# A helical minibinder for an S-protein homolog from soapwort

The target was an S-protein homolog from soapwort, *Saponaria officinalis*, and the starting binder was a helical miniprotein of 83 residues.

Target sequence: MNSYKKINAFILTLFLLSNVFITSSCSSSIQDNNDVSKVVPNLHFCYSLMPNTLIHIANYLNQGAALTVHCKSKDDDLGTQILDFGRYFEFRFKPNFWGTTLFYCDFSWSGGKQHIDIYKYKRDLHRCCDNCVWNVDNMGMHGINKFTIKSDVEFTWNTTI

Starting binder: NVEEEIEKLILEIALGGPDKKSIKKLKDFVEKVDLSDDDKEQSTKVVKEFEDKSDEVADNKEESEGFKFEILFFLIKLLKKQQ

Computed backbone of the complex, before any changes:
């Protein structure tokens, strides 16, 4: 690469880095919602764009109900898991270079069922970074933000089984 | 060459912003560039998301600026794959 290309690439990189920071600081990252009360700027960033990522799914259903979980990606089928109360299912992956990694799960128990995207790179990288915790209870599936330690992604049960 | 073509797309989008014409150029380029099958599949998926988003943000200045930088970042990734 000659010096003109190196200088242009360097300037473009600095420009992109500064604007990505500004956009991330000012932009809303609220997924699939038009609720004004949920429009909050993302003030936190993961230390890596491709962290070794843990998904942790825990059963907190009342009355000792068992939770059935079946997670997949395009290339991986993680198999059906049956979780007794207080048990959990974990798996690890590294997000792909292009930022398109997606895992989806089917949940079911005696009180309902649901299909959710348990991990979407654009939604999840800067909310849970390398440790994405989901607590599952009678009200639904609650995704925990790593930085605030509060639920920030919520899904409810479909009860028409 | 491929790197020069990517640099031209970067400049076009940085200076003129993303529009349907520039995103179509990007789509056509990604379809013909030499990438592994997996890289081609994933990069094509990203460009489809850009196509879909371009219809959503056409009249919103702030969303259009954020969208521009998403595309520029993608082009930097594409450039890295050529090295």
């Amino acid at each position: 690469m000659n010096s003109y290309k190196k200088i242009n690439a360097f300037i473009l990189t600095l420009f992109l880095l500064s604007n990505v920071f500004i956009t991330s600081s000012c932009s809303s990252s609220i997924q699939d919602n038009n609720d004004v009360s949920k429009v909050v700027p993302n003030l936190h960033f993961c230390y890596s764009l491709m962290p070794n990522t843990l998904i942790h799914i825990a059963n907190y259903l009342n009355q000792g109900a068992a939770l059935t979980v079946h997670c997949k990606s395009k290339d991986d089928d993680l198999g059906t898991q049956i979780l007794d109360f207080g048990r959990y299912f974990e798996f690890r992956f590294k997000p792909n270079f292009w930022g398109t990694t997606l895992f989806y799960c089917d949940f079911s128990w005696s009180g309902g069922k649901q299909h959710i995207d348990i991990y979407k790179y654009k939604r999840d990288l800067h909310r849970c970074c390398d440790n994405c915790v989901w607590n599952v209870d009678n009200m639904g599936m609650h995704g925990i933000n790593k930085f605030t330690i509060k639920s920030d992604v919520e899904f409810t049960w479909n009860t028409t089984i | 060459n491929v790197e020069e073509e990517i640099e031209k797309l970067i400049l076009e989008i940085a200076l003129g912003g993303p529009d349907k014409k520039s995103i179509k150029k990007l789509k056509d380029f990604v379809e013909k560039v030499d990438l592994s099958d997996d890289d081609k599949e994933q990069s094509t998926k990203v460009v489809k998301e850009f196509e879909d988003k371009s219809d959503e943000v056409a009249d919103n200045k702030e969303e259009s600026e954020g969208f521009k930088f998403e595309i520029l970042f993608f082009l930097i990734k594409l450039l890295k794959k050529q090295q």

The starting site centered on a target loop bearing Phe97, Trp98 and Thr100, with the target's Lys74 and Lys122 nearby. Helices 3 and 4 of the binder lay against it. All structures and binding outcomes here were computed, not measured. Each variant was made from, and compared with, the best design so far, called the reference.

1. The Phe73→Ile + Lys80→Leu variant was predicted to bind better and became the reference. In helix 4, Lys80 had only grazed the target's Phe97, whereas leucine packed against it, a plausible match of nonpolar surfaces. Position 73 made no steady contact before or after. The pose also shifted, and neither mutation could be credited alone.

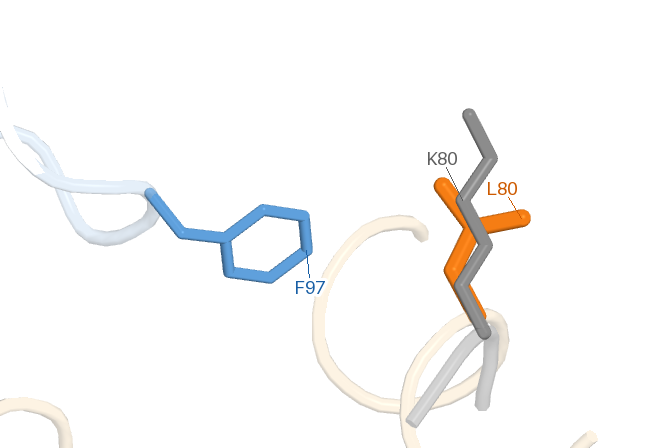
Lys80→Leu beside target Phe97, with the old side chain gray, the new one orange and target residues blue. In every panel, a dashed line is a polar contact in that particular model; a bond that most other predictions lack is treated as absent in the text.

2. Taken alone, Phe74→Asn was expected to bind far less tightly than the reference. The phenylalanine, in helix 4, had packed against the target's Trp98, and the variant had no reliable pose. A small polar amide was probably a poor substitute for a ring against the indole.

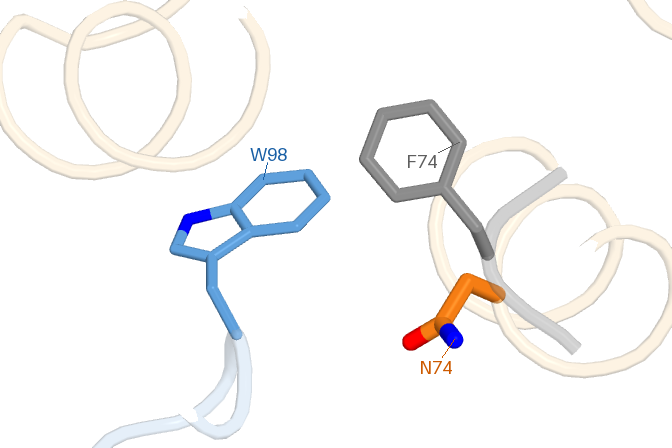
Phe74→Asn, laid onto the reference pose, with target Trp98.

3. The model estimated that Asp39→Ala + Lys81→Trp greatly diminished binding. Asp39, in helix 3, had hydrogen-bonded to and packed against the target's Trp98, while Lys81, in helix 4, had lain against its Phe97 and Trp98. No dependable pose emerged. The missing carboxylate, the added bulk or both could have been responsible.

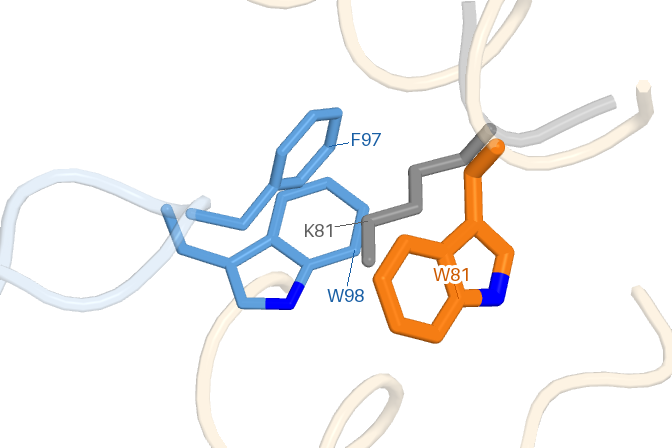
Lys81→Trp with target Phe97 and Trp98.

4. For Gln42→Asn + Val46→Ser, predicted affinity improved, and both helix 3 mutations were kept. Asn42 preserved glutamine's packing on the target's Trp98 and hydrogen bond to its Thr100. Val46 had scarcely reached those residues, but serine hydrogen-bonded to the target's Lys122. That lysine also gained a salt bridge with binder Glu49 and packing from Phe50, while losing its salt bridge with binder Glu70 and its like-charge encounter with Lys53. Binder Lys45 bonded to the target's Thr100 backbone. The gain may have come from this wider rearrangement.

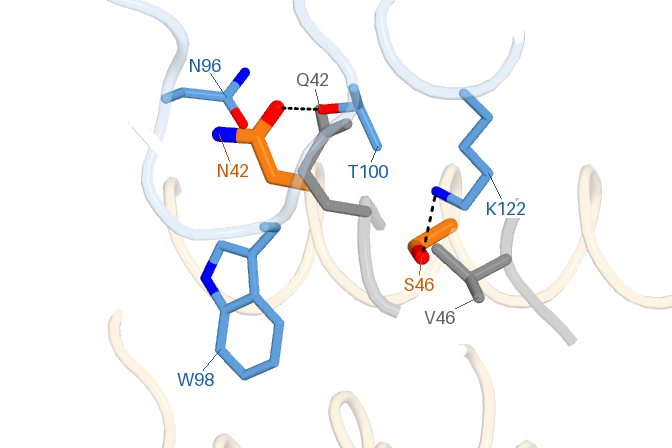
Gln42→Asn + Val46→Ser with target Asn96, Trp98, Thr100 and Lys122.

5. The Asp39→Glu variant was predicted to bind far worse. Its placement was uncertain, although the charge was unchanged. The hydrogen bond and packing against the target's Trp98 apparently depended on aspartate's exact reach.

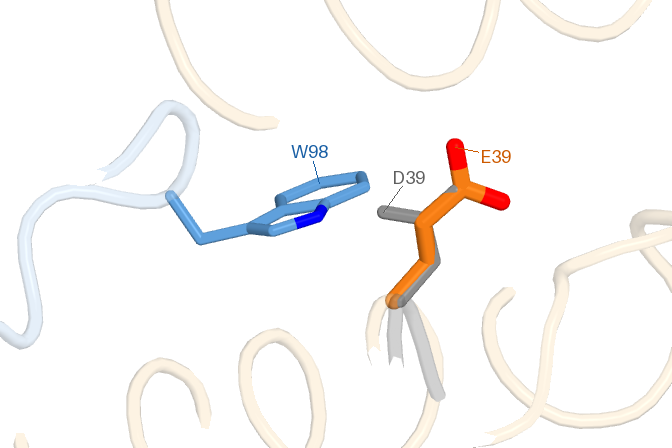
Asp39→Glu, laid onto the reference pose, with target Trp98.

6. On its own, Leu35→Tyr was expected to bind much less tightly. This binder loop residue had made only glancing contact with the target's Trp98, yet the variant could not be placed reliably. So slight a contact did not explain the loss.

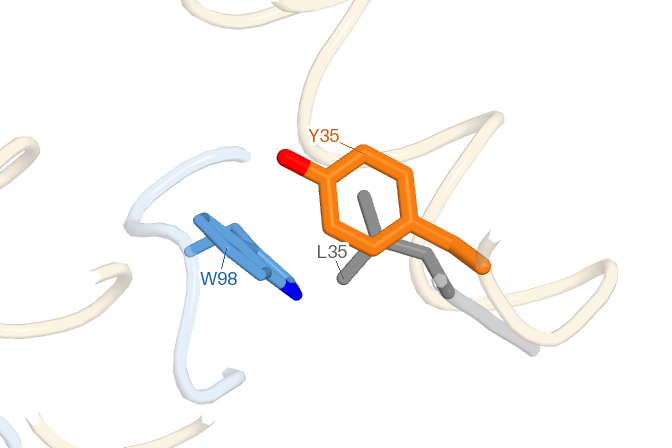
Leu35→Tyr, laid onto the reference pose, with target Trp98.

7. The model estimated that Ile73→Met sharply reduced binding. By this stage Ile73 packed against the target's Leu49. Methionine merely brushed that residue and the target's Leu17, and the pose moved. The compact, branched side chain probably fitted better than a longer, flexible one.

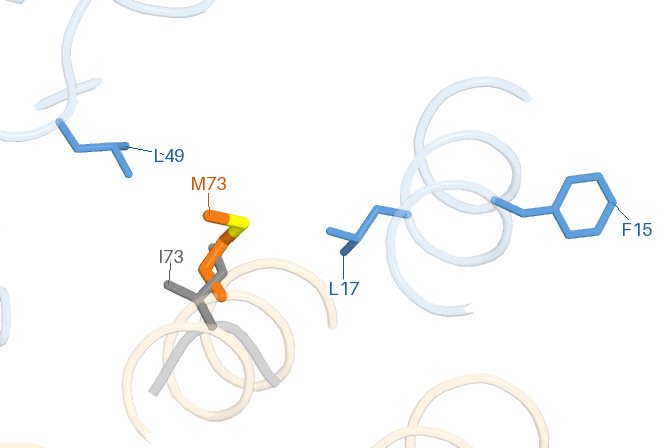
Ile73→Met with target Phe15, Leu17 and Leu49.

8. With Leu72→Tyr, predicted affinity declined from the reference. The leucine, in helix 4, had packed on the target's Phe15, whereas tyrosine met its Leu16 in a shifted pose. The larger, more polar ring may have been less suited to this nonpolar stretch.

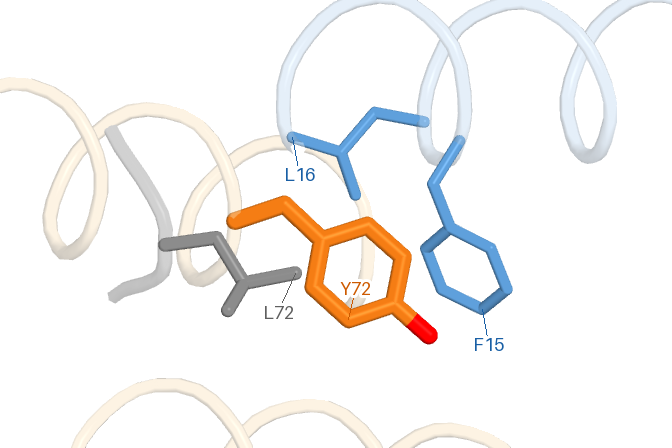
Leu72→Tyr with target Phe15 and Leu16.

9. The Gly66→Tyr variant was predicted to bind better and became the reference. Glycine, in helix 4, had made no steady contact. Tyrosine packed against the target's Leu43, His44, Phe45 and His126 and hydrogen-bonded to the His44 backbone, apparently filling unused space. As the pose shifted, binder Glu62 reached the target's Leu43, and binder Ser46 and Lys53 bonded to the backbones of target Trp98 and Lys122, respectively. Binder Asn42 lost its bond to the target's Thr100.

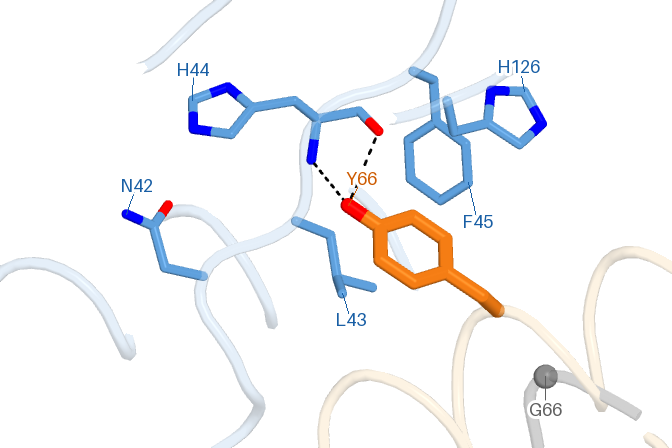
Gly66→Tyr with target Asn42, Leu43, His44, Phe45 and His126.

10. Taken together, Lys53→Phe + Glu70→Tyr were expected to weaken binding greatly. Lys53, in helix 3, had bonded to the target's Lys122 backbone, and Glu70, in helix 4, had just reached its His126. No reliable pose was found. Phenylalanine could not donate that hydrogen bond, and either ring might have crowded the site.

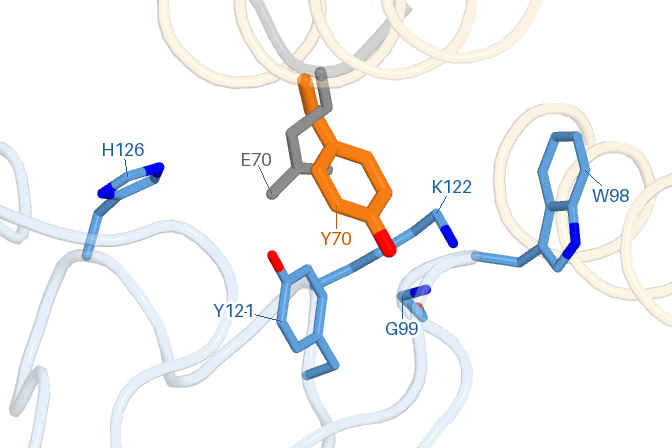
Glu70→Tyr, laid onto the reference pose, with target Trp98, Gly99, Tyr121, Lys122 and His126.

11. The model estimated that Asp39→Leu severely diminished binding, again leaving the pose uncertain. Leucine roughly resembled aspartate in shape but could not accept a hydrogen bond from the target's Trp98. Together with the glutamate result, this suggested that both length and polarity mattered.

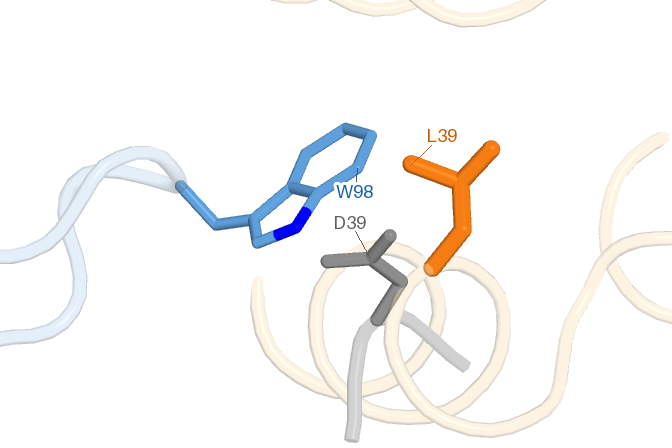
Asp39→Leu, laid onto the reference pose, with target Trp98.

12. For Glu49→Phe, predicted affinity fell far below the reference. The glutamate, in helix 3, had packed on the target's Thr100 and Lys122 and formed a salt bridge with the latter. Phenylalanine kept only the Lys122 packing. Binder Lys45 and Lys53 lost their bonds to the target backbone, and Lys45 approached the like-charged target Lys74. Binder Asn42 regained its bond to the target's Thr100, but the acid had apparently supported a more valuable polar network.

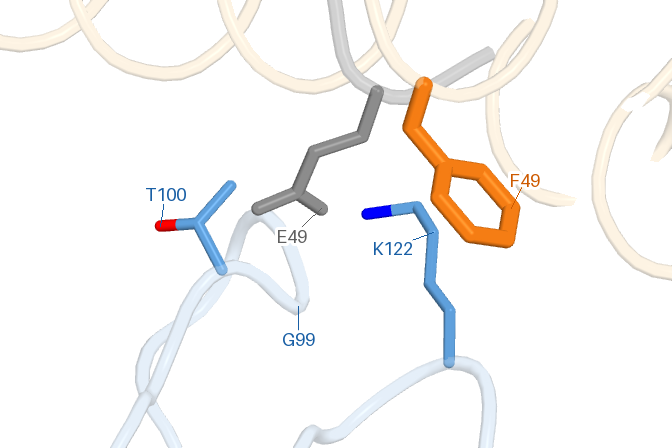
Glu49→Phe with target Gly99, Thr100 and Lys122.

13. The Glu70→Asp variant was predicted to bind better and was carried forward. Where glutamate had hardly touched the target's His126, aspartate hydrogen-bonded to it, and binder Phe69 packed against the same histidine. The shorter chain probably positioned the carboxylate better. This seemed to outweigh contacts lost from binder Glu3 and Gln82 to the target's Lys6, and from binder Glu7 to its Ala9.

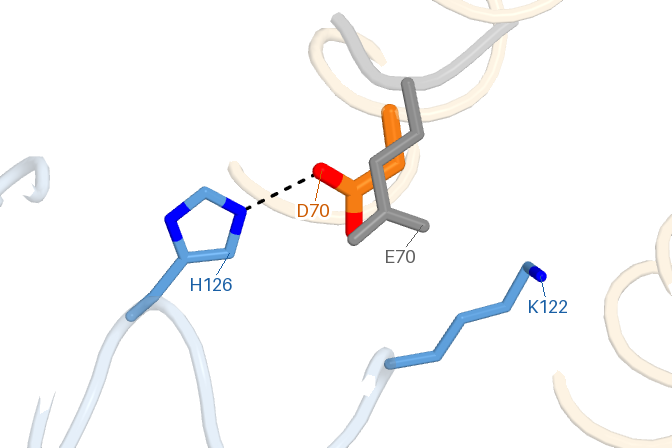
Glu70→Asp with target Lys122 and His126.

14. In combination, Asn42→Phe + Asp70→Phe were expected to bind far less tightly than the reference. Binder Asn42 had packed on the target's Trp98, and Asp70 had bonded to its His126. The variant had no dependable pose. Either ring may have been too large, and phenylalanine could not keep the histidine bond.

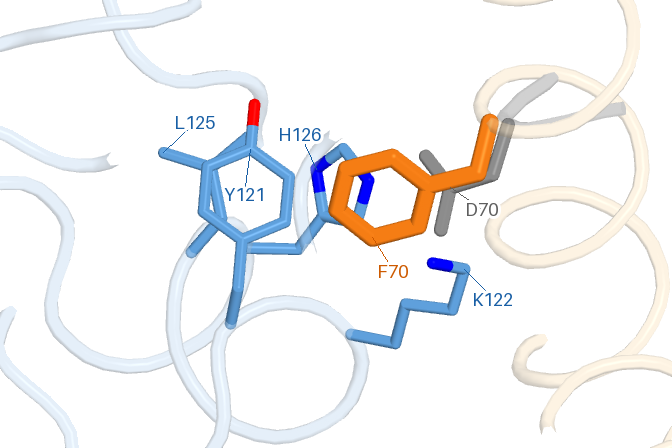
Asp70→Phe, laid onto the reference pose, with target Tyr121, Lys122, Leu125 and His126.

15. The model estimated that Phe74→Leu + Lys77→Ser greatly reduced binding. Both original helix 4 residues had packed on the target's Trp98, and Lys77 had also lain against its Phe97 and bonded to that residue's backbone. The variant could not be placed reliably. Smaller side chains probably left the aromatic loop poorly covered, though their effects were not separable.

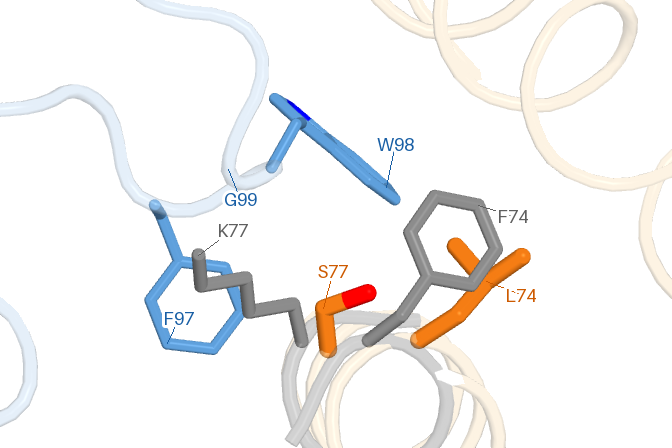
Phe74→Leu + Lys77→Ser with target Phe97, Trp98 and Gly99.

16. With Asp39→Glu + Phe69→Trp, predicted affinity dropped steeply, and the pose was uncertain. Asp39 had bonded to the target's Trp98, and Phe69, in helix 4, had packed on its Leu17, Phe45 and His126. Because Asp39→Glu alone had already caused a large predicted loss, little could be inferred about the tryptophan.

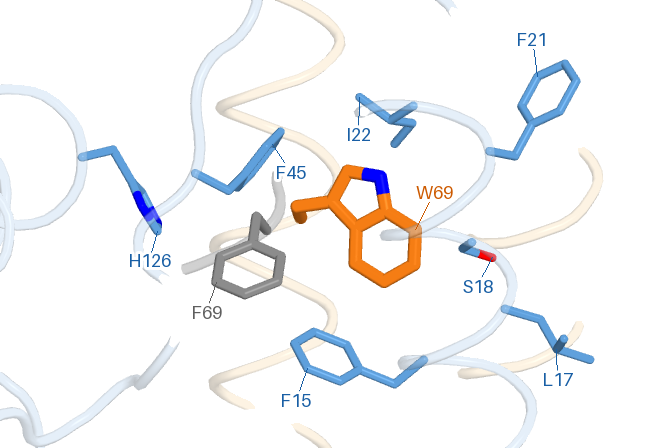
Phe69→Trp with target Phe15, Leu17, Ser18, Phe21, Ile22, Phe45 and His126.

The best design was variant 13, carrying Gln42→Asn + Val46→Ser + Gly66→Tyr + Glu70→Asp + Phe73→Ile + Lys80→Leu. It was predicted to bind far better than the starting binder, and its interface was modelled with confidence.

Final binder: NVEEEIEKLILEIALGGPDKKSIKKLKDFVEKVDLSDDDKENSTKSVKEFEDKSDEVADNKEESEYFKFDILIFLIKLLLKQQ

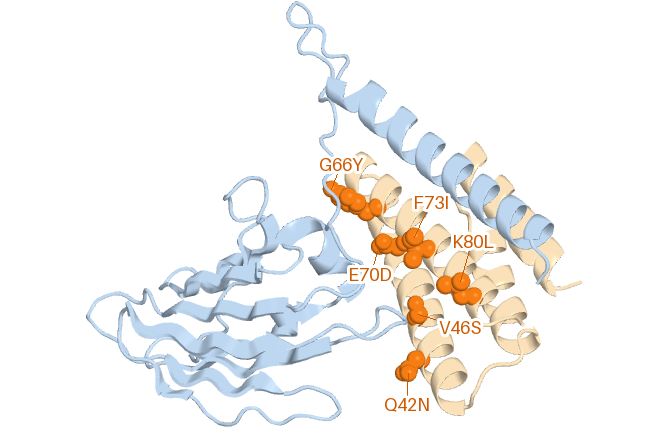
The final complex, with the target pale blue, the binder pale orange and side chains that differ from the start as orange spheres.

The predictions favored a binder that closely enclosed the target's Phe97 and Trp98. This called for a short acid at binder position 39 and a phenylalanine at 74, supported by Asn42, Leu78 and the long side chains of Lys77 and Lys81. Around the target's Thr100 and Lys122, they favored polar partners: an acid at binder position 49, alongside Ser46, Lys45 and Lys53.

At the target's Leu43, His44, Phe45 and His126, the preferred arrangement was a tyrosine at binder position 66 and an aspartate at 70, next to Phe69. Branched aliphatic residues at binder positions 72 and 73 suited the neighboring nonpolar surface. The changes to avoid, by these predictions, were lengthening Asp39 or making it nonpolar, shrinking the side chains around the target's Trp98, and exchanging polar contacts or the binder's Leu35 and Leu72 for aromatic rings. An added ring was favored only at position 66, where there had been no side chain.